# Design review: a helical minibinder against a bacterial methylated-DNA--protein-cysteine methyltransferase

Target sequence: MYKLDYASPIGVIEIAGTEHFIASVLFAEREEIVNFPANDTPQLLLDCSTELDEYFKGRRKDFSVLYKLQGTMFQTTVWQALTTVPYGKTASYKEIAQQIENEKAVRAVGMTNSKNVISIIVPCHRIIGKNGKLTGYAGGLWRKQWLLEHELKYSFNLD

Starting binder sequence: SFESLSPGEKRAVLRRGRDELIALLRAVLQSPPREGESEDEADERWRRGADAVIAAMDALKALL

Predicted starting complex, target first:
Amino acid sequence: MYKLDYASPIGVIEIAGTEHFIASVLFAEREEIVNFPANDTPQLLLDCSTELDEYFKGRRKDFSVLYKLQGTMFQTTVWQALTTVPYGKTASYKEIAQQIENEKAVRAVGMTNSKNVISIIVPCHRIIGKNGKLTGYAGGLWRKQWLLEHELKYSFNLD
Amino acid sequence: SFESLSPGEKRAVLRRGRDELIALLRAVLQSPPREGESEDEADERWRRGADAVIAAMDALKALL
């Protein structure tokens, strides 16, 4: 497993993966860059870092890097449904539960959303719930709000 | 009226409206649950608020 850090406007992002897939994209609890590019850093991680930079600069709305979701059938179904929520739009946990044809599972959808380890690319920040909340986004509410505001700003072509 | 503005003036008005709607989304998402409101009721209120902001944003985009 290789790692690469990206310095974002809302904190250090640790990218982890192999030559074949991104395994995680997570906001680190540190402010310092510790995982630098090296000769053996897979191109996929470098590409992920580039796509994140383009995203934070408002130039990219969709990601192309390959990633791997690891979890139960229910979890992967939920995370895949999250990817259908477009840039600059939102959905409720109830709407996601309806989309996966399991309307009774609203709380389980919320729990699964909070377990997402591929931040931004799997867009758990686009899901609106109660204070959304702290239970629904691993990077914290302030990052969720920042990402939503960022996407609204750039969804409207004024530049 | 908006239609009589120069292209630069139109862009400034739209930019200001967009920024106000972004601030409104922040206020919606930060609002606490109301007294007596169930978790499901609060989720629906936040969703309706977010939908209204996004709809207003789409209406602003339509003025371009």
């Amino acid at each position: 497993m290789y790692k690469l850090d990206y310095a974002s406007p809302i904190g250090v992002i640790e990218i982890a993966g192999t030559e074949h897939f991104i395994a995680s994209v997570l906001f680190a609890e540190r402010e310092e860059i510790v995982n630098f590019p090296a000769n053996d850093t897979p191109q996929l991680l470098l590409d992920c870092s580039t796509e994140l930079d383009e995203y934070f600069k408002g130039r990219r709305k969709d990601f192309s890097v390959l990633y791997k979701l690891q979890g139960t059938m229910f979890q992967t179904t939920v995370w895949q449904a999250l990817t259908t929520v477009p840039y600059g739009k939102t959905a409720s946990y109830k709407e996601i539960a309806q989309q996966i044809e399991n309307e009774k599972a609203v709380r389980a959808v919320g729990m699964t959303n909070s377990k997402n380890v591929i931040s931004i690319i799997v867009p758990c920040h686009r899901i609106i719930g109660k204070n959304g909340k702290l239970t629904g986004y691993a990077g914290g509410l302030w990052r969720k709000q920042w990402l939503l505001e960022h996407e609204l700003k750039y969804s409207f072509n004024l530049d | 009226s908006f239609e009589s503005l120069s292209p630069g003036e139109k862009r400034a008005v739209l930019r200001r409206g967009r920024d106000e709607l972004i601030a409104l989304l922040r206020a919606v998402l930060q609002s606490p649950p109301r007294e007596g409101e169930s978790e499901d009721e609060a989720d629906e209120r936040w969703r309706r608020g977010a939908d209204a902001v996004i709809a207003a944003m789409d209406a602003l985009k339509a003025l371009l």

The target is a bacterial methylated-DNA--protein-cysteine methyltransferase, a DNA repair protein. The 64-residue binder meets it with two helices. Binder helix 1 runs along the target's C-terminal helix, past Q145, E149, L152 and K153, and reaches the tail that carries F156 and L158. Binder helix 2 crosses the target's K89 to E95 stretch and its I128 to K130 loop, and also rests against F156.

Every structure and binding effect described here is computed, not measured. Each candidate is made from the parent sequence, meaning the best design so far, and is compared with it. Substitutions always refer to the binder.

## The target's C-terminal helix and tail

The first candidate combines Q30H with K61T and is a poorer predicted binder. In the parent sequence, Q30 on helix 1 hydrogen-bonds to target Q145, while K61 on helix 2 hydrogen-bonds to target S155 and lies against F156. Histidine and threonine may not reproduce that reach, but the candidate cannot be placed reliably on the target, and the loss cannot be assigned to either substitution.

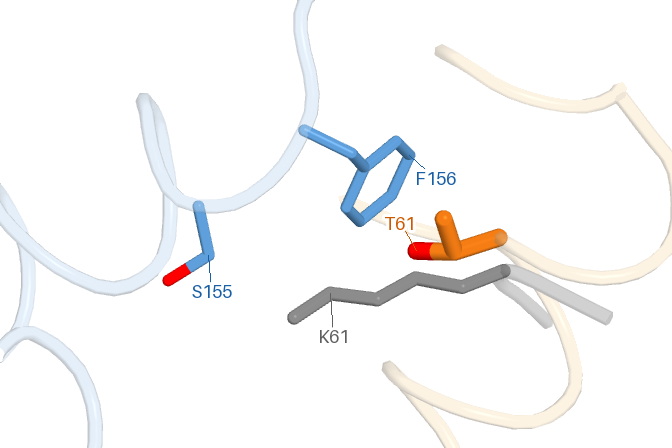
K61T is shown with the old side chain in gray, the new one in orange, and target S155 and F156 in blue. Only one of the repeated predictions is pictured each time, with dashes for its possible hydrogen bonds; some don't hold up in repeat predictions, and the text doesn't count them.

With I22T and L60V together, computed binding goes down. Binder I22 sits on helix 1 against target E149, L152 and K153, and binder L60, near the end of helix 2, touches target F156. Both substitutions remove nonpolar surface, and threonine also brings in a hydroxyl group. The modelled complex is too uncertain to show what either new side chain does.

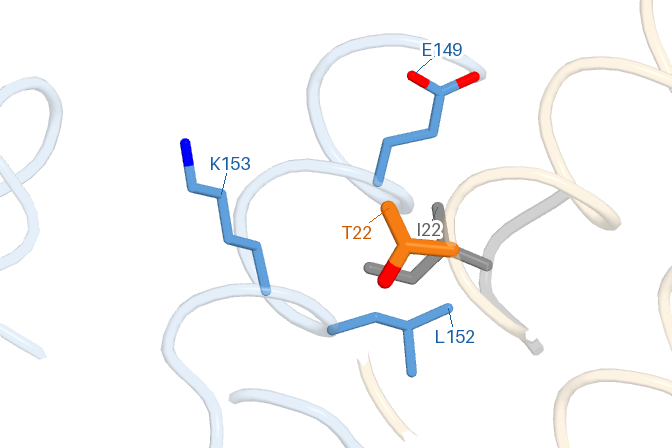
I22T is shown beside target E149, L152 and K153.

L60V alone leaves predicted binding essentially unchanged. Valine still reaches target F156, so a smaller aliphatic side chain appears sufficient here. By inference, I22T is the likelier cause of the previous loss. The starting design remains the parent sequence.

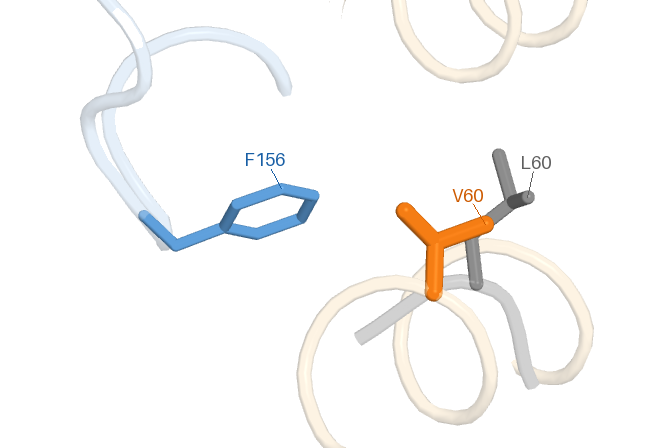
L60V is shown next to target F156.

Pairing R18E with R26N gives a large predicted loss. Both arginines belong to helix 1: R18 hydrogen-bonds to the backbone of target K153 and lies across F156 and L158, and R26 forms a salt bridge with target E149. No dependable pose emerges for the candidate. Glutamate cannot donate that hydrogen bond and asparagine cannot form that salt bridge, so either substitution, or both, could be responsible.

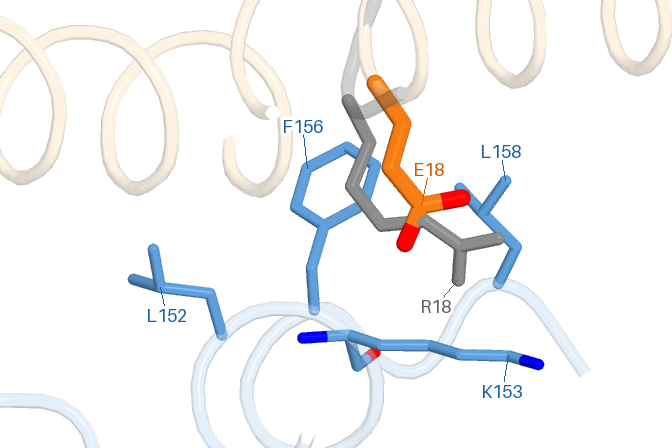
R18E is shown among target L152, K153, F156 and L158.

I22K with Q30Y is predicted to diminish binding sharply. Lysine puts a charge where isoleucine covers target L152 and its neighbours, and tyrosine puts a bulky ring where glutamine hydrogen-bonds to target Q145. Target E149 might seem an inviting partner for lysine, but target K153 is also adjacent. The new contacts cannot be modelled with confidence, and the two effects cannot be separated.

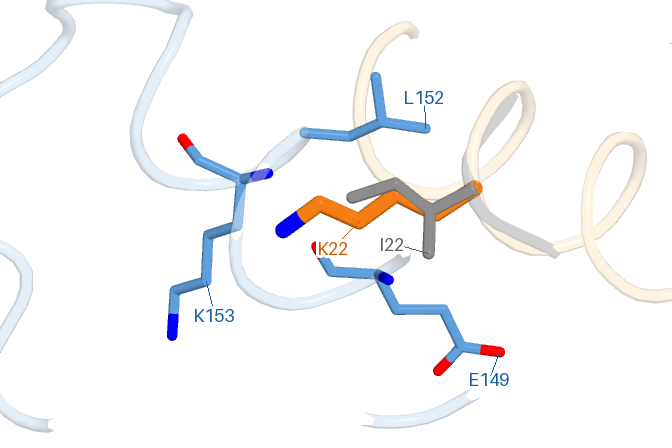
I22K, laid onto the earlier design's pose, is shown with target E149, L152 and K153.

The K61F candidate is about level with the parent sequence in computed binding and is not carried forward. Phenylalanine gives up the hydrogen bonds to target S155, keeps the contact with F156 and adds one with L158. It also removes a positive charge from the vicinity of target K89. Meanwhile, binder R11 and R18 lose touch with target L158, and R18 moves its backbone hydrogen bond from target K153 to F156. These changes plausibly offset one another.

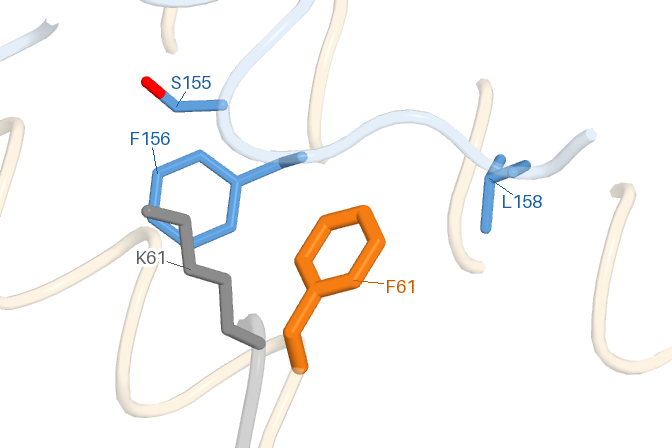
K61F is shown near target S155, F156 and L158.

I22E on its own makes a much poorer predicted binder. The isoleucine's nonpolar contact with target E149, L152 and K153 is exchanged for a carboxylate, and the complex no longer has a trustworthy pose. The likely cost is that of stripping water from a charged group at a site suited to hydrocarbon, perhaps compounded by repulsion from target E149.

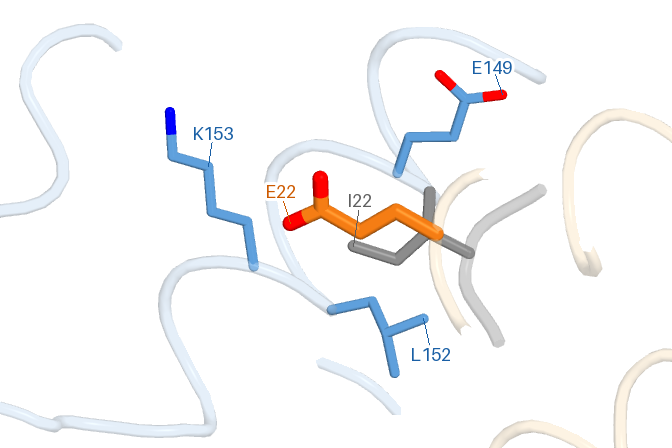
I22E is shown facing target E149, L152 and K153.

Combining R15I and K61R has no appreciable effect on predicted binding, so the parent sequence stands. On helix 1, isoleucine keeps the contact with target L158 but cannot make arginine's hydrogen bond to its backbone. At binder position 61, arginine preserves the hydrogen bonds to target S155 and the contact with F156, without sitting close to K89. Binder R18 also loses its bond to target K153 and its contact with L158. The substitutions may each be neutral, or they may cancel.

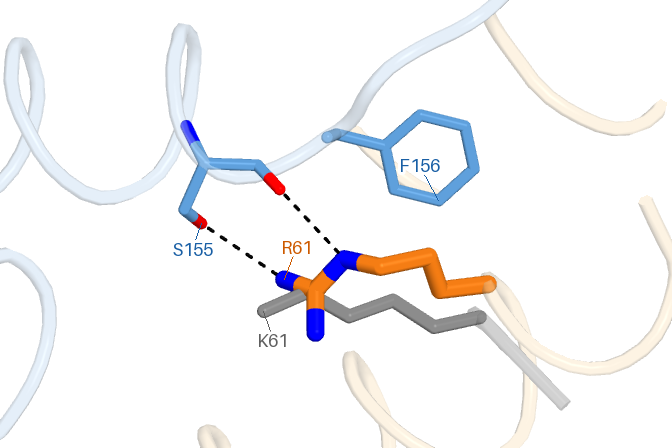
K61R is shown alongside target S155 and F156.

## Binder helix 2 and the target loops around T90 and G129

D43E brings a predicted gain, and this candidate becomes the parent sequence. Aspartate touches target G129 and K130 and hydrogen-bonds to the K130 backbone, whereas the longer glutamate retains only the G129 contact. The local contacts therefore do not explain the gain. Further off, binder L25 picks up target L148 and binder R18 shifts its hydrogen bond to the backbone of target F156, which may reflect a small resettling of the binder.

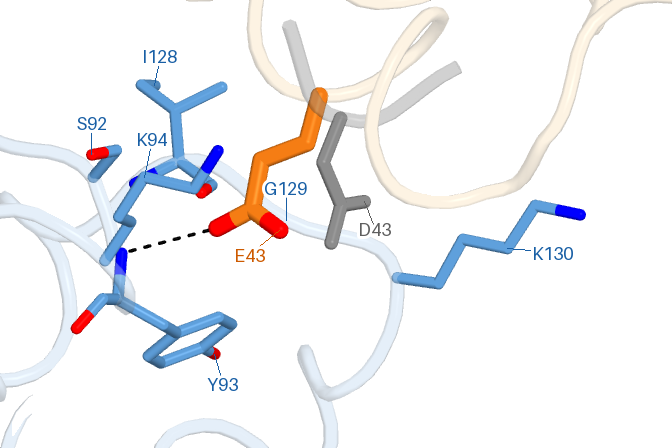
D43E is shown between target S92 to K94 and I128 to K130.

R47K is predicted to boost binding greatly, and it joins D43E in the parent sequence. Arginine hydrogen-bonds to target T90, lies over T90, A91 and S92, and forms a salt bridge with E95. Lysine drops the hydrogen bonds, keeps the rest and adds a contact with target I128. Binder R26 also comes to touch target Q145. The slimmer lysine may fit better between the two target loops while still supplying the charge for E95.

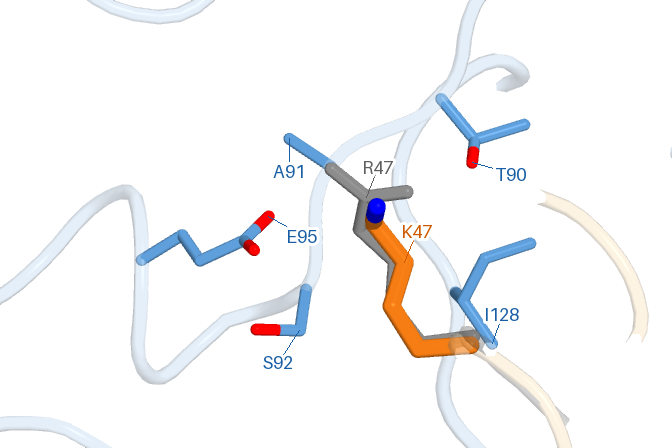
R47K is shown with target T90, A91, S92, E95 and I128.

Computed binding goes down steeply with D51N. The aspartate only grazes target T90, and asparagine forms a hydrogen bond to it, yet binder K47 loses its own contact with T90 and binder R26 loses target Q145. These modest shifts hardly account for so large a loss. One possibility is that the negative charge helps balance nearby lysines, such as binder K47 or target K89, and that a new hydrogen bond cannot make up for it.

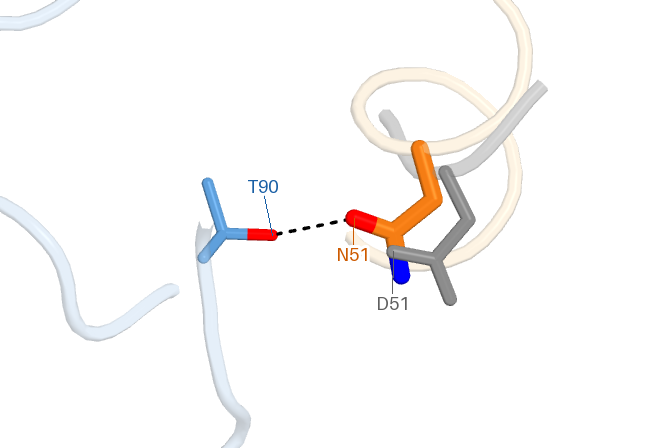
D51N is shown next to target T90.

E44D produces neither a predicted gain nor a loss and is not adopted. Glutamate and aspartate both lie at the edge of the interface, only just within reach of target K94. With the charge conserved and so little contact at stake, side-chain length seems to matter little.

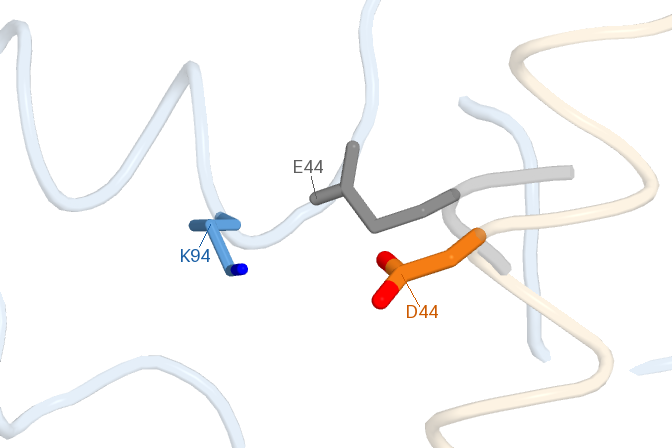
E44D is shown near target K94.

## The centre of the interface and its edges

The I22Q candidate shows a large predicted loss. Glutamine hydrogen-bonds to the backbone of target E149 and still touches K153, but it no longer covers L152. New contacts elsewhere, from binder L14 and L64 to target L158 and from binder D51 to target T90, do not compensate. Taken with the threonine, lysine and glutamate candidates, this suggests that position 22 needs nonpolar contact with target L152 more than it needs a hydrogen bond.

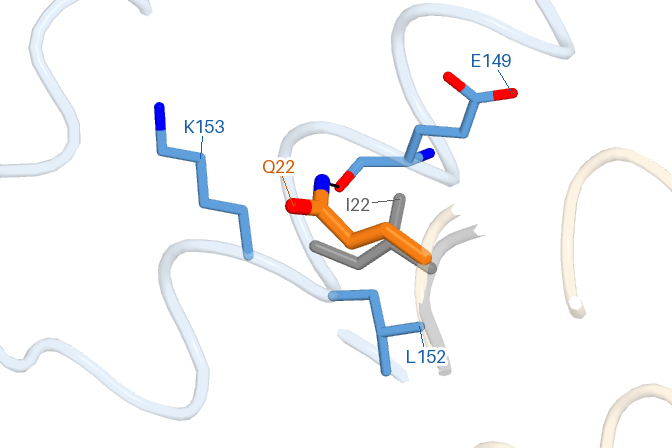
I22Q is shown against target E149, L152 and K153.

When I22V is paired with E43D, computed binding goes up, and both pass into the parent sequence. Valine is one carbon smaller than isoleucine but still meets target E149, L152 and K153, consistent with a nonpolar preference. E43D restores the starting aspartate, which here touches target G129 as glutamate does. Elsewhere, binder R26 loses target Q145, binder W46 loses target K130, and binder R18 moves near the like charge of target K153, so the contacts offer no clear reason for the gain. The earlier advantage of glutamate at 43 hints that valine contributes, but neither substitution is tested alone in this background.

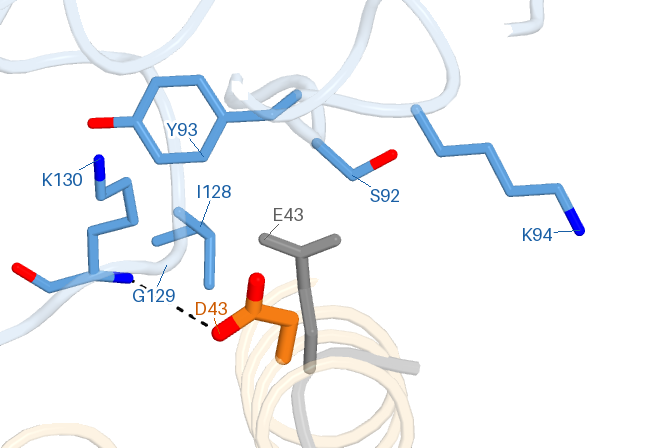
E43D is shown with target S92 to K94 and I128 to K130.

Predicted binding holds steady with I54T, which is not carried forward. Isoleucine on helix 2 rests against target K89, while threonine only brushes G88, K89 and L152. This contact apparently contributes little, and position 54 seems to tolerate a polar group more readily than position 22 does.

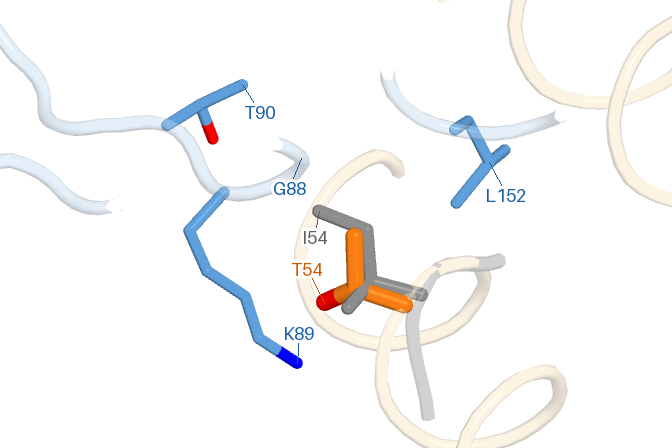
I54T is shown among target G88, K89, T90 and L152.

R15D yields a far poorer predicted binder. In the current parent sequence, R15 hydrogen-bonds to the backbone of target L158 and forms a salt bridge with D159. Aspartate makes neither interaction and scarcely reaches L158, and binder R11 and R18 lose their hydrogen bonds to the tail's backbone as well. Because isoleucine is tolerated here in an earlier background, alongside K61R, the loss of arginine may not be the whole cause. A short, negative side chain probably repels the acidic end of the target and offers L158 little surface.

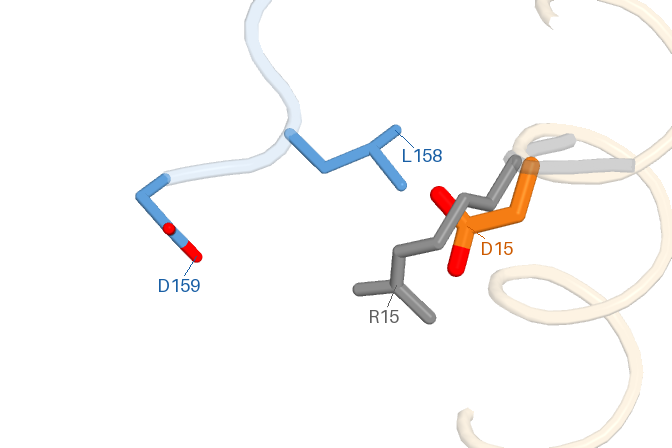
R15D is shown beside target L158 and D159.

L64A makes little difference to computed binding, and the parent sequence is retained. At the binder's C-terminus, alanine still touches target F156, and binder W46 regains contact with target K130. The extra bulk of leucine appears dispensable, perhaps because several other binder residues already surround F156.

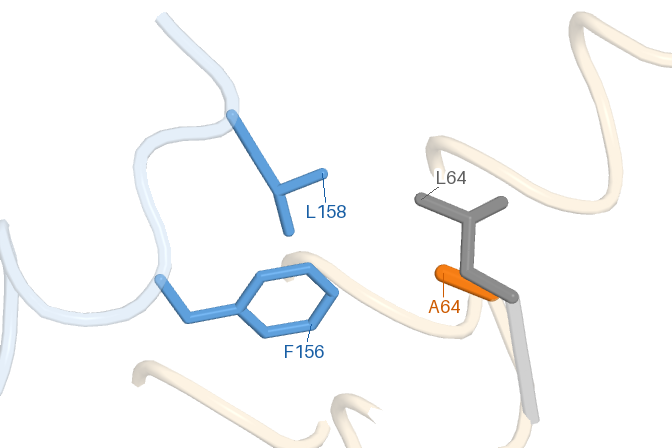
L64A is shown with target F156 and L158.

## The interface as a whole

The best design in the series is: SFESLSPGEKRAVLRRGRDELVALLRAVLQSPPREGESEDEADERWKRGADAVIAAMDALKALL

It differs from the start by I22V and R47K, with position 43 back at aspartate. It is a far better predicted binder than the starting design, and its interface is modelled with confidence.

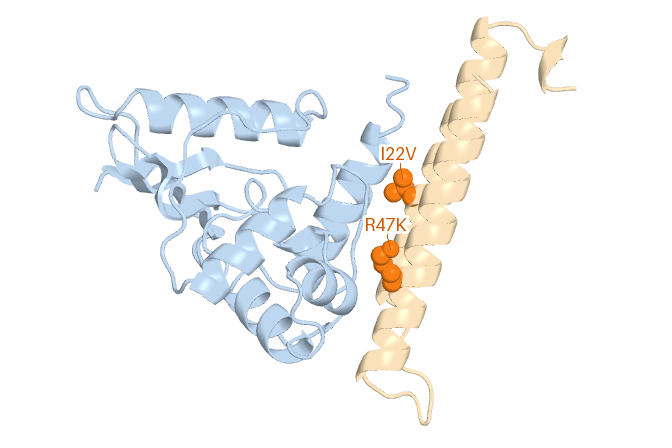
The whole complex is shown with the target in pale blue, the binder in pale orange, and the I22V and R47K side chains as orange spheres.

The predictions favor a nonpolar centre, with binder V22, L25, L29 and M57 covering target L148 and L152, and binder L14, M57, L60 and L64 gathered around target F156. Position 22 does best with a branched aliphatic side chain, and every candidate with a polar or charged residue there shows a predicted loss. At the target loops, the clearest preference is for lysine over arginine at binder position 47, where it pairs with target E95 and touches I128.

Around that centre, the predictions favor complementary charge: binder R15 and R18 toward target D159 and the tail backbone, and binder R26 toward target E149, although R18 and R26 are only tested together. The salt bridge from binder D58 to target K89 is untested, and the bond from binder Q30 to target Q145 is only altered in paired substitutions. Aspartate is best avoided at binder position 15 and best kept at 51, despite its sparse contacts there, while the choice of acid at 43 remains unsettled. Binder positions 44, 54, 60, 61 and 64 each accept at least one substitution with little predicted change and offer the most room for variation.